# A nanobody against a Haladaptatus DUF7344 domain

The surface covered by this nanobody, on a DUF7344 domain-containing protein from Haladaptatus, joined a proline-containing loop, short strands and an acidic stretch running into a helix. Every structure and binding outcome here was predicted from models of the complex, not measured.

Target sequence: MPTLDNIDTPAPSVIFSTLASSRRRLVLRQLIEHGPSLTVPTLAERIADQQSDTDQRRVFAQLHHSHLPKLEDSGIVRIEGDCVTLEEHADAIEPYLLLAERYDSMHEK

Starting nanobody sequence: QVQLVESGGGLVQAGGSLRLSCAASGFTSSKYIMAWYRQAPGKEREWVAAIYPKDDLTKYADSVKGRFTISRDNAKNTVYLQMNSLKPEDTAVYYCYVAKGRHYWGQGTQVTVSA

The predicted pose of the binder on its target:
Amino acid sequence: MPTLDNIDTPAPSVIFSTLASSRRRLVLRQLIEHGPSLTVPTLAERIADQQSDTDQRRVFAQLHHSHLPKLEDSGIVRIEGDCVTLEEHADAIEPYLLLAERYDSMHEK
Amino acid sequence: QVQLVESGGGLVQAGGSLRLSCAASGFTSSKYIMAWYRQAPGKEREWVAAIYPKDDLTKYADSVKGRFTISRDNAKNTVYLQMNSLKPEDTAVYYCYVAKGRHYWGQGTQVTVSA
């Protein structure tokens, strides 16, 4: 019996865990808008600029030790050296990302 | 040795079409995400289009959706960018790109779109 390949679409729990962090949502938006590949230093610079956080070294460390490993474990990005590349099935996350971004703007006052 | 060689650029009138080619050597391009980026004078390099290994999934920057088509000929190890309905703002040097352990770029091909 042929088996449908469900690994092409991340499980809902993986999607929600991935999107729980505003930093990970910003990484994904950067890769969607400017990707499919960006370097970790570029991501750190852009995220620090967007969140008015001028300490790019702290953002770089947070990405390197926490957020990027989690994104890679979810299968949404691939990391090789300092290259972060959006994987092919990442399309599945974009509607959820958009919803999360809209929800954030509704509650930011 | 990874090498990317772009060709097909030139001068074209607004509304016209061009087809860019990126001949890849030193690796099997169908196993990697291949992309086109472009850079206009005085501006940052920007992503244009990408083609993915599995099922040749394609993705485009909003500014080119519906006008540009990326494709791949695996027998020739070559990636193409068909550019239709060209506008003056598409004027740039176009670069072929692959991430394979690090960034690899071609030398670029100039596209100039006159009003």

Numbering runs sequentially along each chain, not by an antibody scheme. Every change was made to the binder, and each variant was built on and compared with the reference, the best design so far.

## CDR3 at the strands, CDR2 at the acidic stretch

The first change was H103→M, at a CDR3 histidine that lay against target T39 and C83. Predicted affinity was retained from the starting design, which remained the reference. Methionine covered the same residues, and framework W47 gained a hydrogen bond to the backbone of target G35. The imidazole ring seemed dispensable.

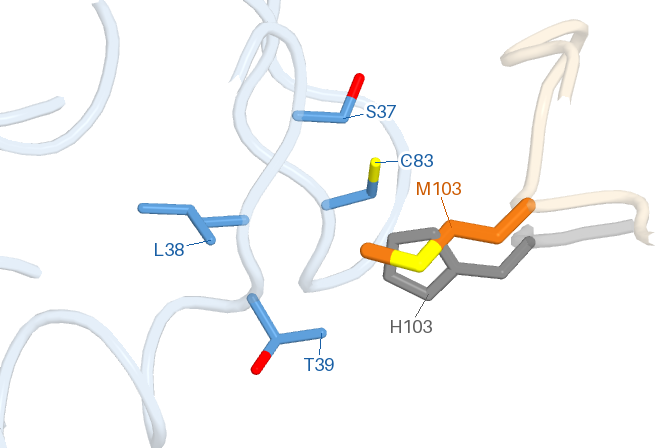
H103→M near target T39 and C83, with the old side chain gray, the new one orange and target residues blue. Dashes in these pictures mark polar contacts in a single prediction; the text counts only contacts that most of the models share.

The next variant combined Y52→F, L57→H and G101→L. In CDR2, Y52 had hydrogen-bonded to the backbone of target L86 and rested on E87 and E88, while L57 touched target E88. In CDR3, the G101 backbone had bonded to target E80. Computed binding was far weaker, with no reliable pose. Losing the tyrosine hydroxyl or crowding the glycine site could each have been responsible.

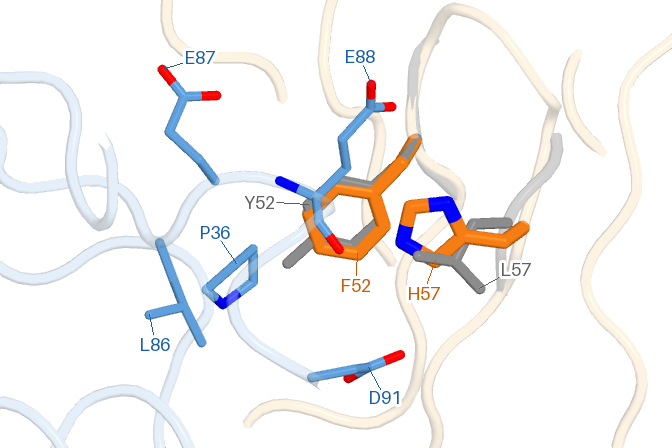
Y52→F and L57→H near target L86, E87 and E88, overlaid on the reference pose.

A50→L and L57→I altered CDR2 residues that met target P36 and E88, respectively. In the model, the pair appeared to compromise binding severely, and no dependable complex formed. Leucine may have been too large for the space alanine filled beside the proline, though it was not tested alone.

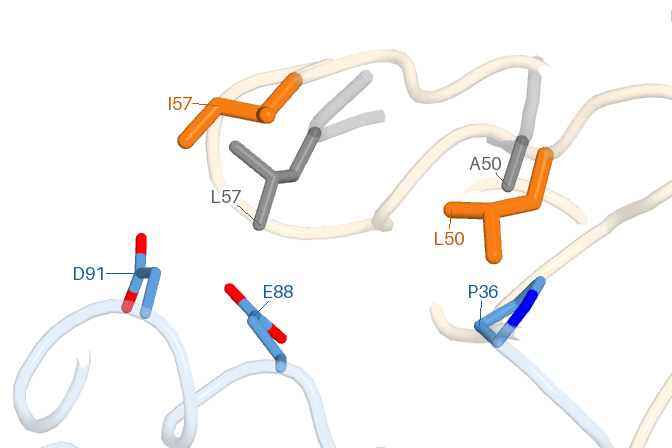
A50→L and L57→I near target P36 and E88.

Y52→A, K54→R and H103→W came together. Y52 had held target L86 to E88, K54 had touched target E88 and bonded to it through its own backbone, and H103 had covered target T39 and C83. The bottom line was much poorer predicted binding, without a settled pose. Alanine removed both ring and hydroxyl, a plausible cost, although the bulky tryptophan may also have interfered.

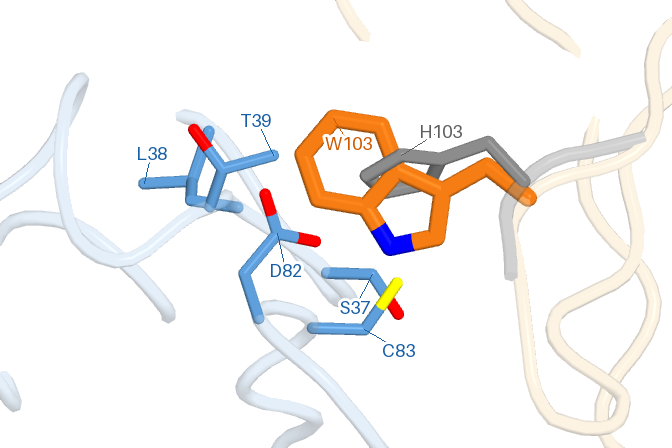
H103→W near target T39 and C83, overlaid on the reference pose.

K54→H and K59→Y replaced the CDR2 lysines that contacted target E88 and formed a salt bridge with target D91, respectively. This binder was expected to bind far less avidly than the reference, and could not be placed reliably. Removing positive charge opposite an acidic patch was a likely reason.

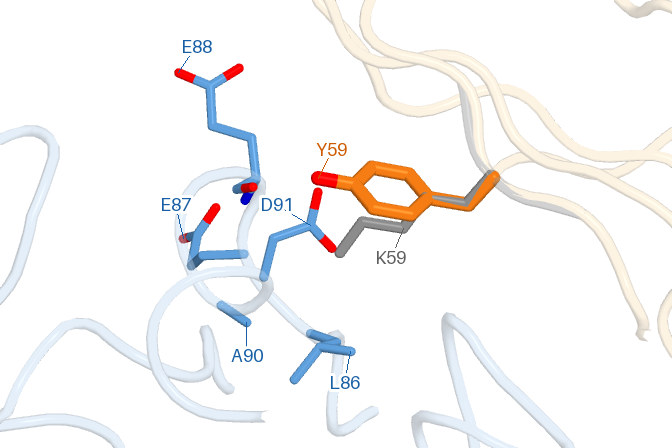
K59→Y near target E88 and D91, overlaid on the reference pose.

I33→Q, Y52→F and L57→R affected the CDR1 contact with target P36, the hydrogen bond to target L86 and the packing on target E88. Following these changes, the binder was predicted to bind much less tightly, with no convincing pose. The missing Y52 hydroxyl was again a suspect, though not an isolated one.

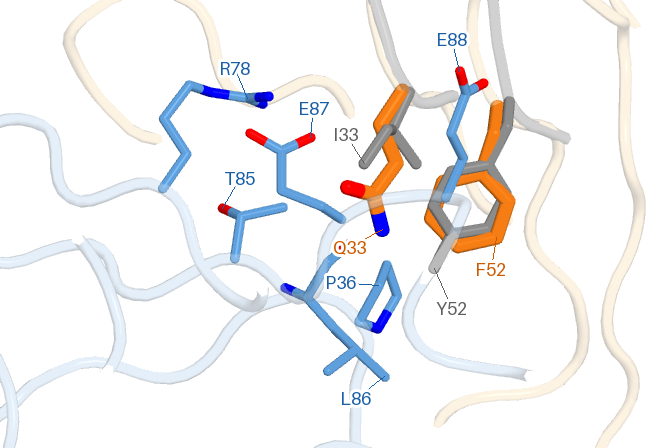
Y52→F and I33→Q near target P36 and L86, overlaid on the reference pose.

S29→F, L57→Y and H103→Q followed. S29 in CDR1 had no steady target contact, L57 lay on target E88, and H103 lay on target T39 and C83. Predicted affinity improved greatly, and this variant became the reference.

Y57 kept the E88 contact and added a hydrogen bond to target D91. Q103 touched only T39, and F29 still made no lasting contact. Elsewhere, binder Y32 bonded to target E80 and Y52 reached target P36, while binder D55 came close to the like-charged target E88. The salt bridge from binder E44 to target R46 disappeared, as did packing by binder K54 and Y97. The new hydrogen bonds may have outweighed those costs, but no single change could be credited.

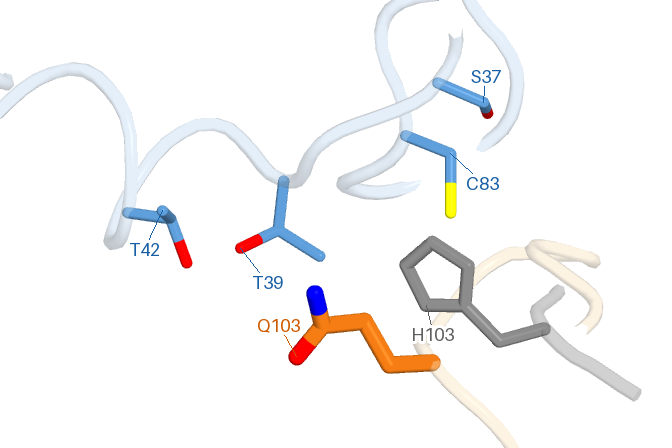
H103→Q near target S37, T39, T42 and C83.

## Contacts with target D91, E88 and T39

K59→M and Q103→N changed the salt-bridge partner of target D91 and the residue resting on target T39. Binding was computed to be far weaker, and the pose became uncertain. Methionine has roughly lysine's reach without its charge, which pointed to the salt bridge, though the shorter asparagine could have contributed.

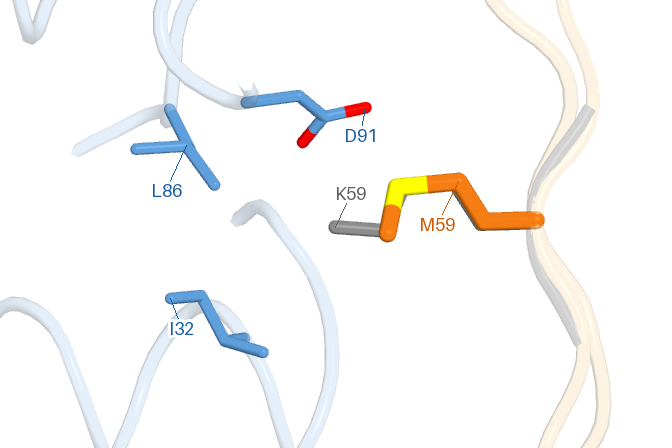
K59→M near target D91, overlaid on the reference pose.

The next changes were Y52→K, Y97→K and K100→R. Y52 had spanned target P36 and L86 to E88. In CDR3, Y97 had bonded to the backbone of target S37, and K100 had grazed target E80 and C83. The set appeared to compromise modelled binding heavily, leaving no trustworthy pose. Even near acidic residues, added positive charge apparently could not replace what the tyrosines supplied.

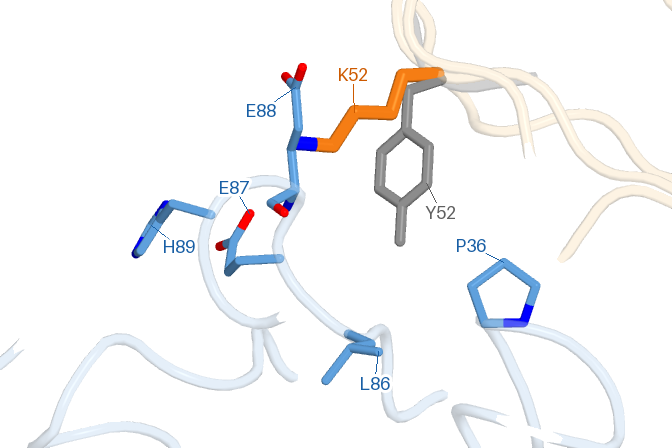
Y52→K near target P36, L86 and E88, overlaid on the reference pose.

Y57→T and R102→L replaced the tyrosine that engaged target E88 and D91 and a CDR3 arginine that brushed target C83. On balance, predicted binding was unaffected, and the reference stood. T57 packed against and hydrogen-bonded to E88, while L102 skimmed target T39. Binder Q103 gained a bond to target T42, but those from Y32 to target E80 and G101 to target D82 were lost. Gains and losses may have cancelled.

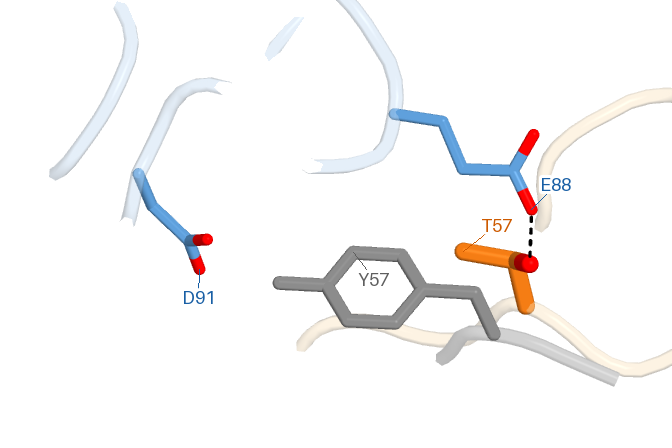
Y57→T near target E88 and D91.

Q103→E, alone, changed the glutamine lying against target T39. This binder was expected to bind more avidly than the reference, and took its place. Glutamate made the same T39 contact with no new salt bridge, so the contacts did not explain the gain.

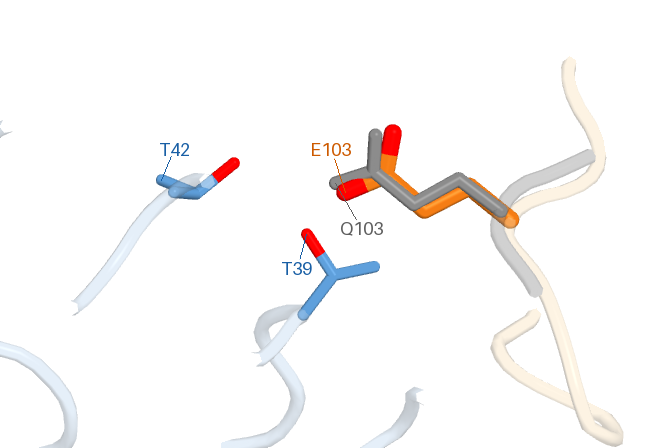
Q103→E near target T39 and T42.

## The CDR3 turn and the surface around target P36

A99→P, K100→D and G101→T rebuilt the CDR3 turn. A99 had sat on target C83, K100 had lightly touched target E80 and C83, and the G101 backbone had bonded to target E80 and D82. The resulting binder was predicted to bind less tightly.

P99 contacted target S37 and C83, D100 put a negative charge beside E80, and T101 kept only the D82 bond. Binder Y32, Y37 and Y97 also lost hydrogen bonds to the target. Charge repulsion and a reshaped turn were plausible causes.

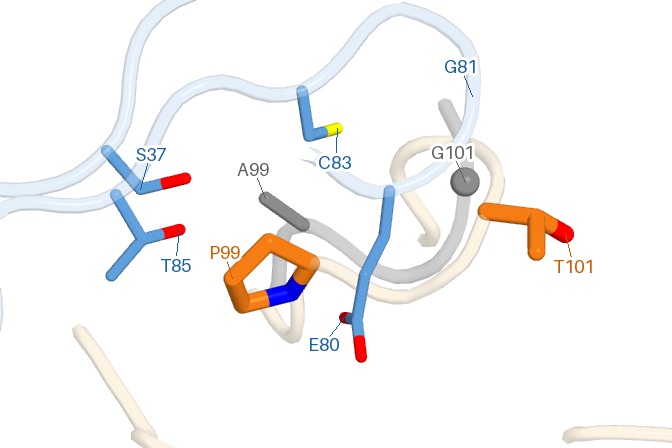
A99→P and G101→T near target S37, E80 and C83.

I33→N and Y57→I exchanged residues that lay on target P36 and T85, and on target E88 and D91, respectively. Predicted affinity held level, so the reference was kept. N33 hydrogen-bonded to target R78, I57 touched only E88, and binder D55 no longer sat close to E88. The new bond and reduced repulsion may have offset the lost contacts.

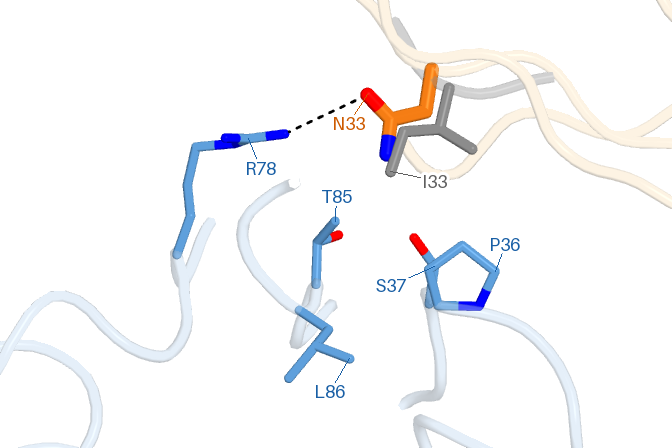
I33→N near target P36, R78 and T85.

Y97→L and A99→K altered the hydrogen bond to target S37 and the small side chain on target C83. The computed result was far weaker binding, with no clear pose. A long, charged lysine may not have fitted against the strand, but its effect could not be separated from the leucine's.

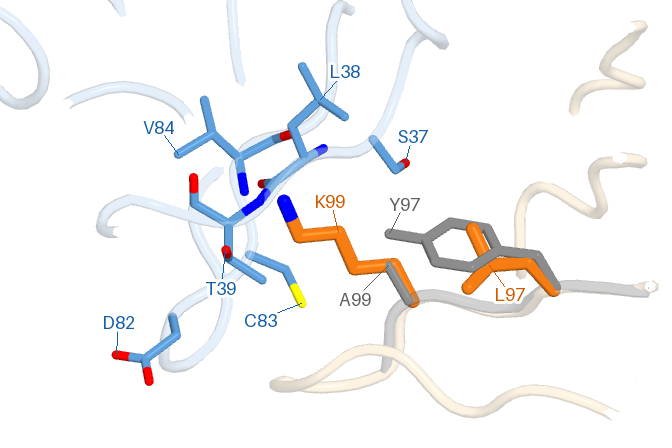
A99→K and Y97→L near target S37 and C83, overlaid on the reference pose.

Y52→G, D55→P and E103→D were combined. Y52 had touched target P36 and E88 and bonded to L86, D55 had sat near target E88, and E103 had rested on target T39. Modelled binding appeared badly compromised, and no placement was reliable. Any relief of repulsion was probably overwhelmed by losing the tyrosine, distorting CDR2 or shortening the glutamate.

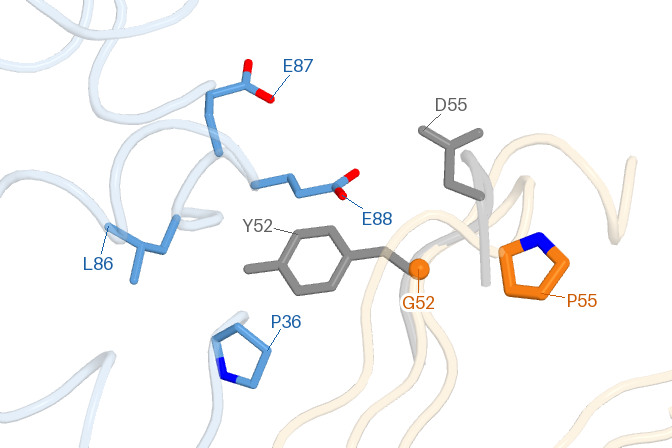
Y52→G and D55→P near target P36, L86 and E88, overlaid on the reference pose.

G101→F changed only the glycine whose backbone bonded to target E80 and D82. The verdict was much poorer predicted binding, without a credible pose. Here the loss belonged to one position. The turn probably needed glycine's flexibility or small size, consistent with the setbacks in variants carrying leucine or threonine there.

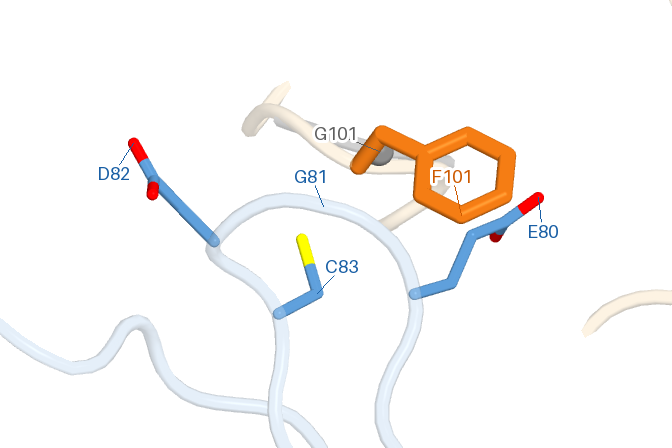
G101→F near target E80 to C83, overlaid on the reference pose.

I33→V and Y97→N shortened the residue on target P36 and T85 and the one bonded to target S37. This binder was expected to bind more avidly, and became the reference. V33 only grazed its neighbours, and N97 had no persistent target contact. Binder Y52 gained packing on target L86, while framework Y37 lost its bond to the backbone of target H34. Smaller side chains may have let CDR2 settle closer, though the contacts explained little.

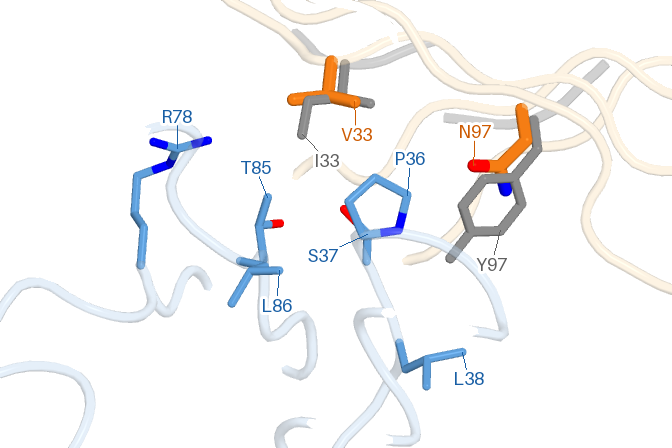
I33→V and Y97→N near target P36, S37 and T85.

## The helix at target D91 and the strand at target C83

V33→I, Y57→R and K59→E altered a light contact with target P36 and T85, the tyrosine on target E88 and D91, and the salt bridge to D91. Afterwards, the binder was predicted to bind far less tightly, with no well-defined pose. Since isoleucine had served at position 33 before, the charge reversal facing D91 was the leading suspect, with R57 another possibility.

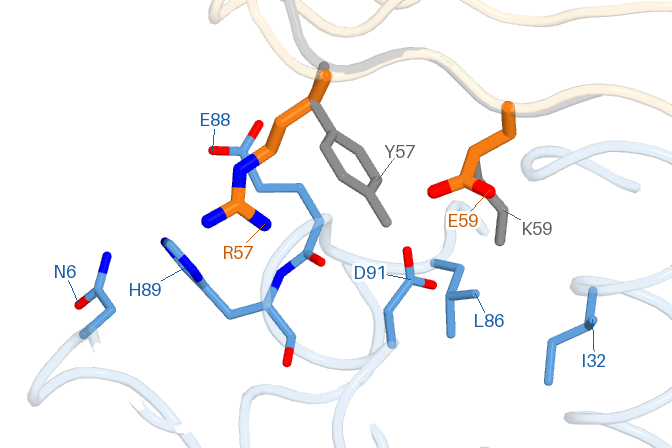
Y57→R and K59→E near target E88 and D91, overlaid on the reference pose.

Y57→L, A99→G and K100→Y replaced residues touching target E88 and D91, target C83, and, faintly, target E80 and C83. Predicted affinity diminished sharply, and no dependable pose emerged. Leucine could not hydrogen-bond to D91, but isoleucine had been tolerated there, so the altered CDR3 turn seemed the likelier cause.

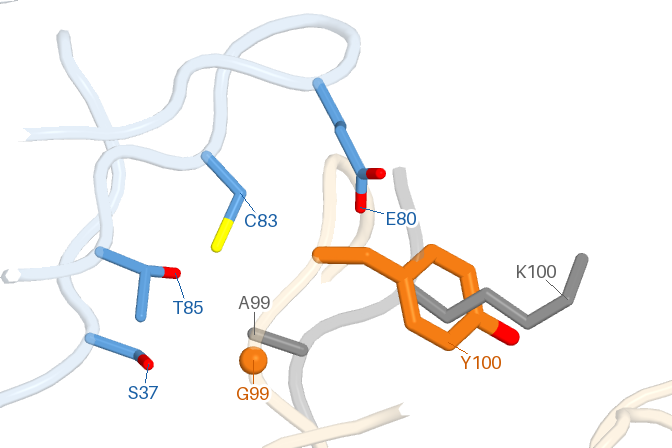
A99→G and K100→Y near target E80 and C83.

## What the target wants

The best design overall carried S29→F, I33→V, L57→Y, Y97→N and H103→E. It had a confidently modelled interface and was predicted to bind far better than the starting nanobody.

Final sequence: QVQLVESGGGLVQAGGSLRLSCAASGFTFSKYVMAWYRQAPGKEREWVAAIYPKDDYTKYADSVKGRFTISRDNAKNTVYLQMNSLKPEDTAVYYCNVAKGREYWGQGTQVTVSA

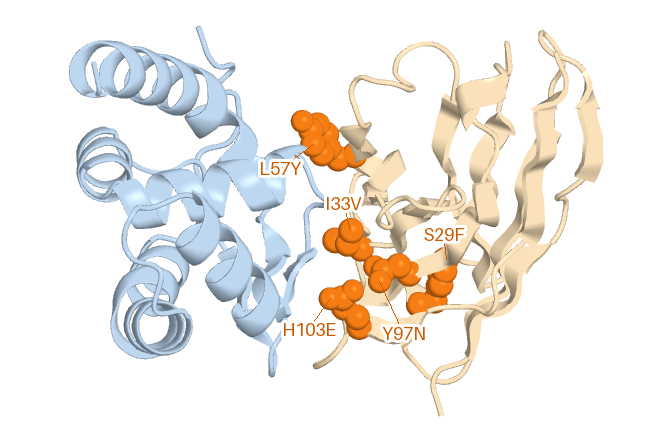
The whole final complex, with the target pale blue, the binder pale orange and side chains that differ from the start as orange spheres.

The predictions favor a CDR2 that grips the acidic stretch. Binder Y52 supplied a ring against target P36 and L86 to E88, plus a hydrogen bond to the L86 backbone, and K59 supplied a positive charge for target D91. Every variant that replaced either fared far worse, though always alongside other changes. Tyrosine at binder position 57 engaged target E88 and D91, but threonine and isoleucine were tolerated in combinations.

Around target P36, the models favor binder W47 and a small A50, with valine at 33 and asparagine at 97 supported only as a pair. Along the strands, they favor binder Y32 bonding to target E80, a compact A99 on target C83, glycine at 101 for backbone bonds to target E80 and D82, and glutamate at 103 against target T39.

The clearest thing to avoid is bulk at binder position 101. Less directly, the predictions argue against enlarging A50 or A99, removing the Y52 hydroxyl, or placing acidic side chains at 59 or 100, opposite the target's own negative charges.